# Substitutions in a minibinder against ribonuclease VapC

The target was ribonuclease VapC from Actinomycetes: MILVLDASAAAEVLIGSQRGRAAADLIADADLYAPQHLAVEVMSVLRGWVLGSEITAERARTALIHLEQLDIHWMDVPPLLDAAWTLRNSISAYDAVYVALAEALDCRVVTFDRRLARASSRCIVP

The starting minibinder was: RSVREIEDPGELQNVVKLFAKQVGLDEDDLRDESVRRYGEEKLEDLTVEQLQEFAAALEAEFLAR

Computed backbone of the complex, before any changes:
Amino acid sequence: MILVLDASAAAEVLIGSQRGRAAADLIADADLYAPQHLAVEVMSVLRGWVLGSEITAERARTALIHLEQLDIHWMDVPPLLDAAWTLRNSISAYDAVYVALAEALDCRVVTFDRRLARASSRCIVP
Amino acid sequence: RSVREIEDPGELQNVVKLFAKQVGLDEDDLRDESVRRYGEEKLEDLTVEQLQEFAAALEAEFLAR
């Protein structure tokens, strides 16, 4: 089963939160794809949690190390921009790349972002 | 999980097309490459094993850039 993973789901999986464990179960046997900017978005989510005292800096650093262990197929963004551009009226630029990738693979996007899930039927919320 | 573990022909065809686009091949380029490797113009005419090999080869080209 092929799945696209977004930053909200990836960050939760990496820190092992309750809903992160549900997402981990869903993706356990999946072939994972993501655009390269997922890595920076995950770092941004983890940074926000550290600055908000939700997690320690050490836990966030460990999560970033574990991101590589998810064996994600990393995709370059520029070749996805034409497809992502067609979504401009309903989906933000960052999110549109995830949806465009899922459309190319005819698969779902695993997310906890409710706004994205409402905007695209490609989304699955674990 | 490796692209060589994918068994669904439809998924494999989508993965081949994705990596082809990632390395800058258009549809004519992809058709020509399929003919060169396997003697078939259409991805639908490749076996699952051929599709797995093709996807893996295109992924390797992508990673080697």

All structures and binding effects described here were predicted by computation, and none was measured in an experiment.

1. The first candidate carried F19Y, in helix 1 of the binder, where the phenylalanine lay against the target's Y33 and M75. It was expected to be a much stronger binder than the starting design and became the reference, the best design so far against which the next was judged. The tyrosine kept both contacts and added a hydrogen bond to target H73, although binder F62 lost its contact with target W74. The hydroxyl probably supplied a polar partner for the histidine while the ring went on doing the same packing.

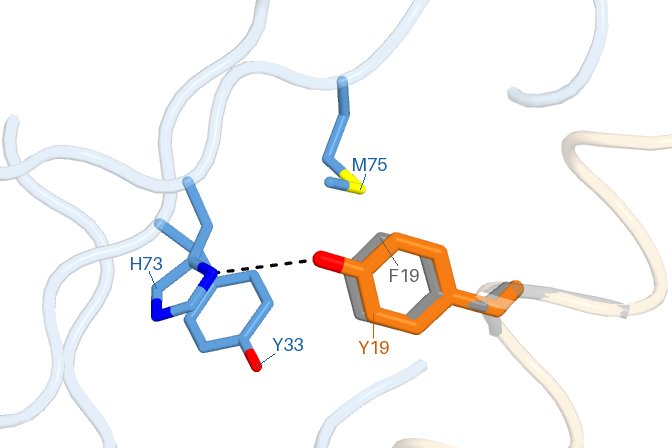
F19Y is shown with target Y33, H73 and M75, with the old side chain in gray, the new one in orange and the target's residues in blue. Throughout, dashed lines are the polar contacts of just the one model drawn; only those that persist from model to model count as bonds in the text.

2. R65H changed the binder's last residue, a loop arginine that formed a salt bridge with target D76. Predicted binding was about the same, and the reference was retained. The histidine only grazed D76, which suggested that the salt bridge had been worth little, as is often true of ion pairs at a mobile, solvated chain end.

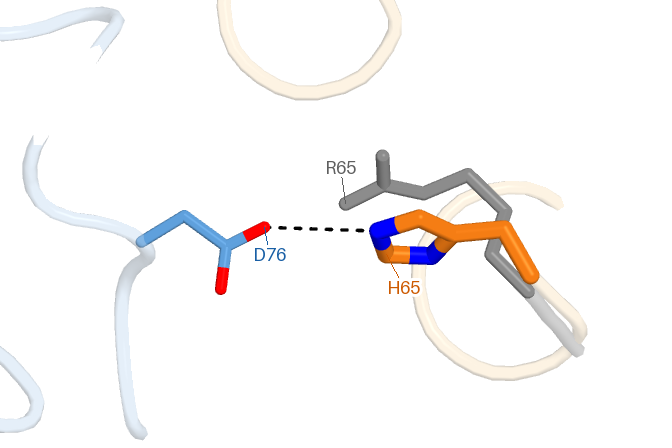
R65H is shown beside target D76.

3. At the other end of the binder, R1K replaced a loop arginine that rested against target D31, formed a salt bridge with it, and hydrogen-bonded through its own backbone to target H73. This candidate was expected to be neither a stronger nor a weaker binder, so R1 stayed. The lysine lacked the salt bridge but preserved the other contacts and gained a hydrogen bond to the backbone of target D29. Either the exchange was even or neither interaction mattered much.

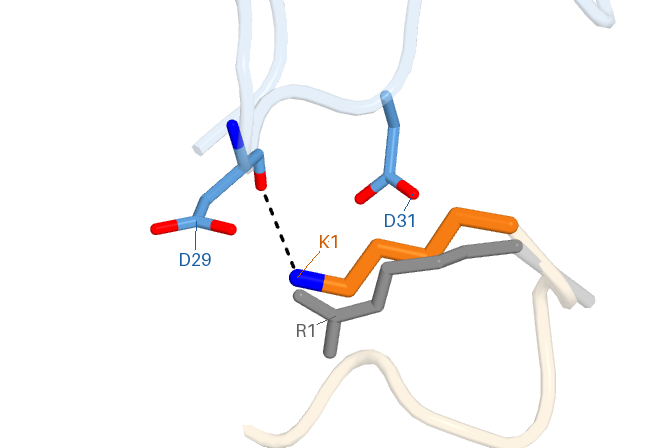
R1K is shown with target D29 and D31.

4. V15N put an amide in place of a helix 1 valine that made only glancing contact with the target's I2, Y33 and L105. A much weaker binder was expected, and the substitution was dropped. The candidate could not be placed on the target with confidence, and the valine's light contacts hardly explained so large an effect. Asparagine may have been costly to bury beside these largely nonpolar residues, or it may have unsettled the binder's own helix.

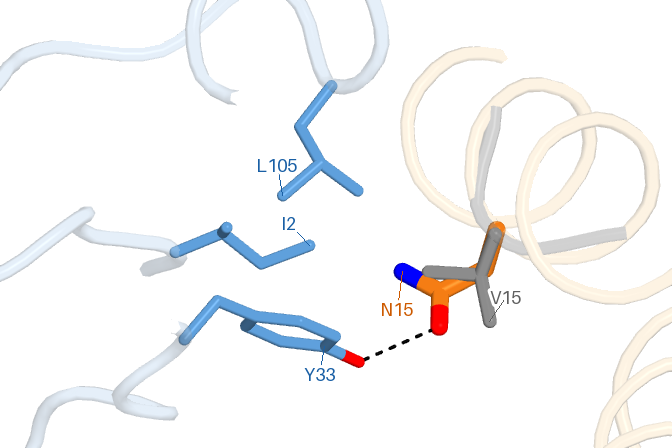
V15N is shown among target I2, Y33 and L105.

5. One turn along helix 1, L18F enlarged a leucine that nestled among the target's Y33, M75, L101 and L105. The result was expected to be a far weaker binder than the reference, which kept its leucine. No reliable bound arrangement emerged. Since both side chains are hydrophobic, shape was the likely problem: a broad, rigid ring may not have fitted the space that accepted a branched leucine.

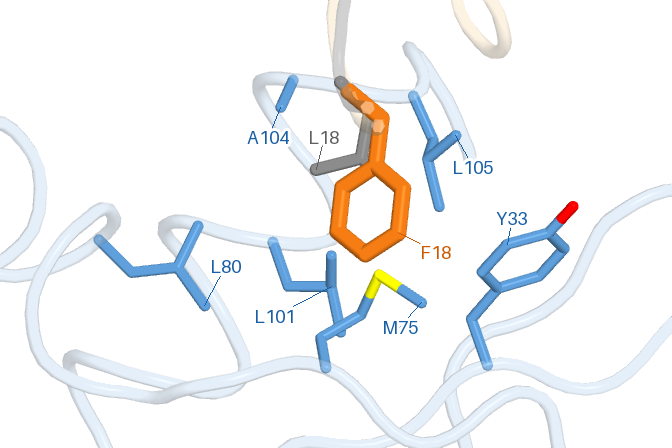
L18F, laid onto the reference's pose, is shown with target Y33, M75, L80, L101, A104 and L105.

6. Q22R altered a helix 1 glutamine that lay against target M75 and D76 and hydrogen-bonded to the backbone of D76. The prediction was for a much weaker binder, and Q22 was retained. The modelled complex was too uncertain for its contacts to be read. An arginine near an aspartate can look attractive, but the glutamine's bond was to the main chain, and a longer, charged side chain probably could not reproduce that geometry.

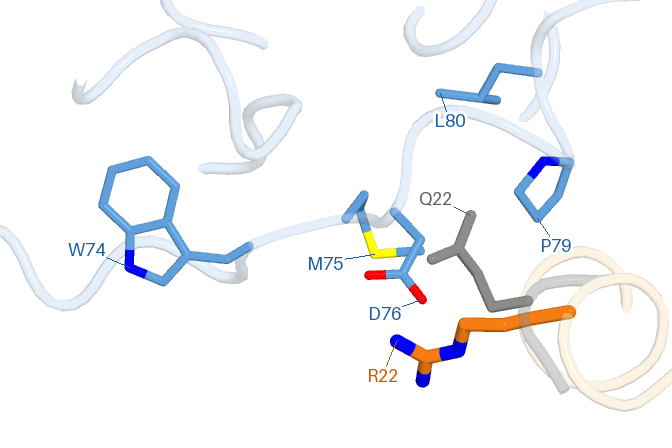
Q22R is shown with target W74, M75, D76, P79 and L80.

7. R65G removed the binder's terminal side chain altogether, the one that paired with target D76. Expected binding was essentially unchanged, and the reference stood. The glycine made no persistent contact with the target. Taken with the histidine at this position, it strengthened the inference that the interface did not depend on the terminal salt bridge.

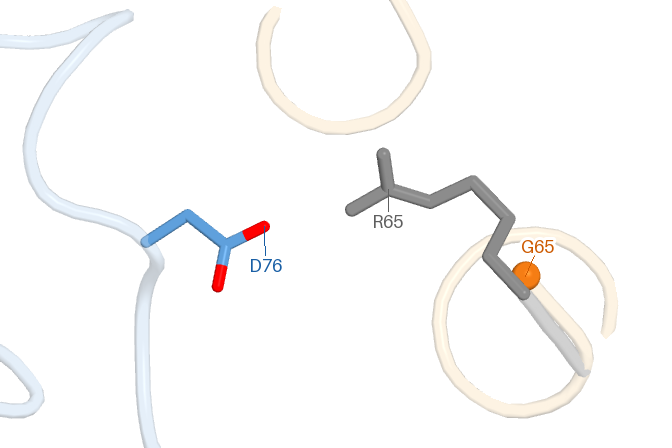
R65G is shown next to target D76.

8. In helix 3, F62M exchanged a ring that leaned on target M75 and D76 for a flexible thioether. The candidate was expected to bind about as well as the reference and was not carried forward. Methionine kept only the M75 contact. Elsewhere, binder I6 met target D31 and binder Y19 gained a hydrogen bond to target Y33, while binder R1 stopped packing against D31 and binder E59 lost its hydrogen bond to target H73. These small rearrangements appeared to cancel.

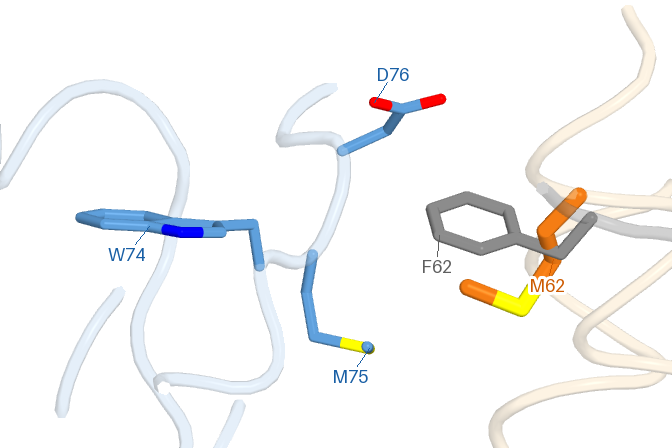
F62M is shown with target W74, M75 and D76.

9. R1N shortened and neutralized the binder's first residue, whose side chain packed and paired with target D31 while its backbone bonded to target H73. No appreciable change in binding was predicted, and the arginine again stayed. Only the backbone hydrogen bond survived with asparagine. As lysine had also been tolerated, any contribution from this position seemed largely independent of its side chain.

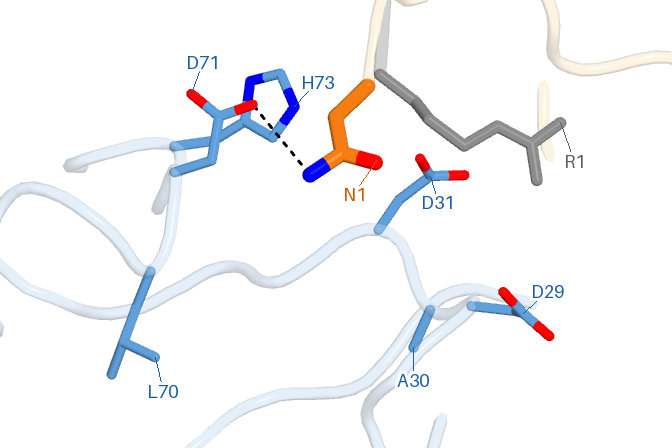
R1N is shown with target D29, A30, D31, L70, D71 and H73.

10. K21L replaced a helix 1 lysine that lay against target P79. This candidate was expected to be a stronger binder, and it became the reference, now carrying F19Y/K21L. Leucine touched the same proline, and the hydrogen bond from binder E59 to target H73 disappeared, so no new contact accounted for the gain. A proline ring offers a nonpolar surface, and a compact hydrocarbon probably covered it better than lysine did, without bringing a charge to the interface.

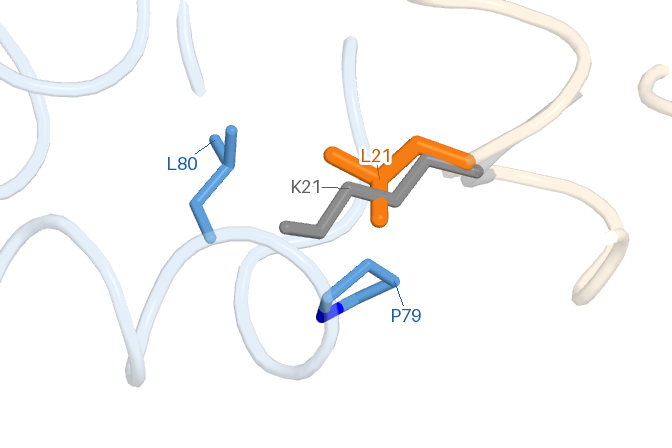
K21L is shown with target P79 and L80.

11. N14I changed a helix 1 asparagine that both touched target L105 and hydrogen-bonded to its backbone. The substitution was expected to give a much weaker binder and was set aside. Isoleucine still lay against L105, but its side chain could not make the hydrogen bond. That bond probably helped fix the helix in place, and added hydrophobic surface did not appear to compensate, even next to a leucine.

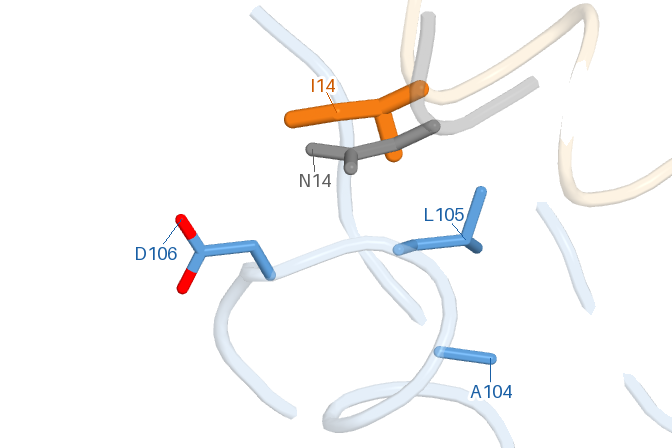
N14I is shown with target A104, L105 and D106.

12. Near the start of helix 1, E11F put an aromatic ring in place of a glutamate that contacted target I2. Here too a far weaker binder was expected, leaving the reference as it was. Phenylalanine also contacted I2, so the contacts alone did not explain the loss. The ring may have been too bulky for the site, or the acidic group may have been useful, perhaps because negative charge tends to stabilize the first turns of a helix.

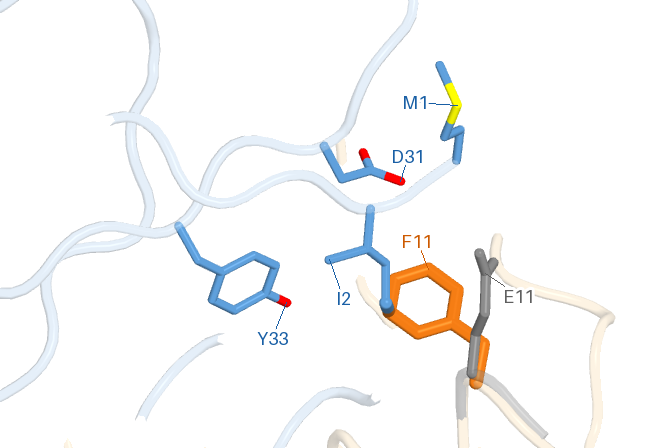
E11F is shown with target M1, I2, D31 and Y33.

13. L21F enlarged the binder leucine that covered target P79. Relative to the reference, the candidate was expected to be a much weaker binder, and L21 remained. Its position on the target could not be modelled with confidence. Aromatic rings often stack well on proline, but this site may have lacked the room or the orientation for it. Nonpolar character alone seemed insufficient.

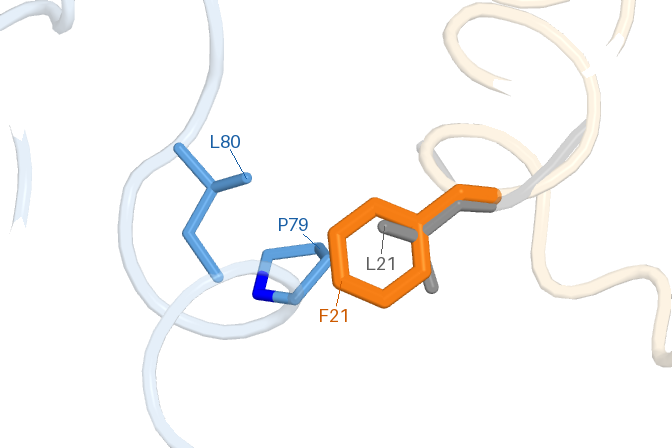
L21F, laid onto the reference's pose, is shown with target P79 and L80.

14. E11D shortened the binder glutamate beside target I2 by one methylene while keeping its charge. A stronger binder was expected, and E11D/F19Y/K21L became the reference. Aspartate maintained the I2 contact, and the hydrogen bond between binder E59 and target H73 returned. That bond was an uncertain explanation, since K21L had improved the prediction while losing it. Read alongside E11F, the result suggested that a short acidic side chain sat most comfortably here.

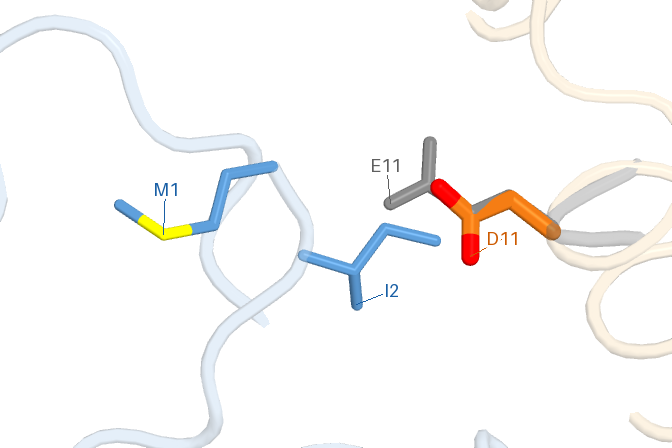
E11D is shown with target M1 and I2.

15. Y19F took the hydroxyl off the binder tyrosine that packed against target Y33 and M75 and bonded to target H73. The reversion was expected to be a weaker binder, so the tyrosine was kept. Phenylalanine preserved the packing and lost the hydrogen bond. This agreed with the first candidate and indicated that the hydroxyl still contributed with D11 and L21 present in the binder.

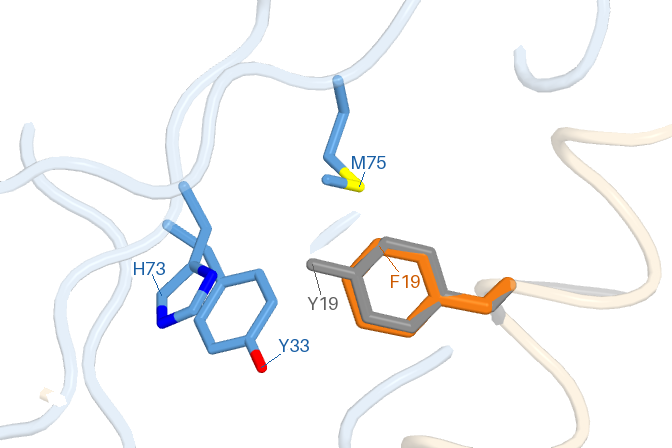
Y19F is shown with target Y33, H73 and M75.

16. L21A cut the binder leucine on target P79 back to a methyl group. It was expected to make a much weaker binder and was not adopted. Alanine still reached P79, but the binder shifted on the target. Binder D11 left target I2 and came close to the like charge of target D106, while binder R1 lost its packing on target D31 and its backbone bond to target H73. New packing of binder L18 on target A104 and a hydrogen bond from binder Y19 to target Y33 apparently did not compensate. Leucine may therefore have served as a spacer as well as a nonpolar contact, with alanine too small and phenylalanine too large.

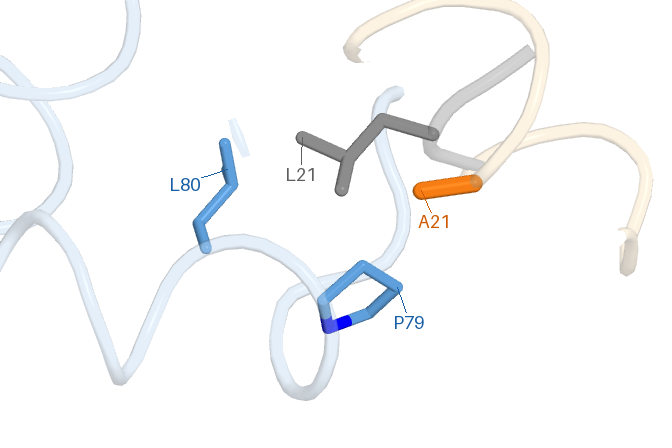
L21A is shown with target P79 and L80.

The best design overall was candidate 14, carrying E11D/F19Y/K21L, with this sequence: RSVREIEDPGDLQNVVKLYALQVGLDEDDLRDESVRRYGEEKLEDLTVEQLQEFAAALEAEFLAR

It was expected to be a much stronger binder than the starting design, and its interface was modelled with confidence.

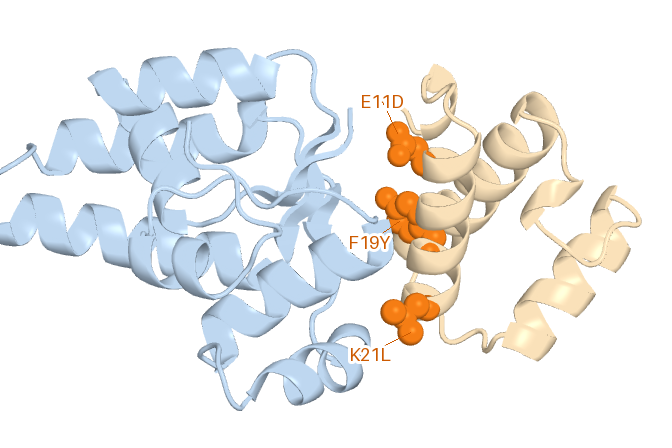
The whole final complex is shown with the target in pale blue, the binder in pale orange and the side chains that differ from the start as orange spheres.

Against this target, the predictions favored a binder whose first helix laid closely fitted side chains across the target's Y33, M75, P79, L101 and L105. Leucine was preferred at binder positions 18 and 21, and valine over asparagine at 15. Around that nonpolar center, they favored specific hydrogen bonds: binder Y19 to target H73, binder N14 to the backbone of target L105, and binder Q22 to the backbone of target D76. At binder position 11, beside target I2, a short acidic residue did best.

The predictions were largely indifferent to the substitutions tried at binder positions 1, 62 and 65, even when these removed a salt bridge. They argued against phenylalanine at 11, 18 or 21, against shrinking 21 to alanine, and against trading the backbone-binding amides at 14 and 22 for isoleucine and arginine, respectively.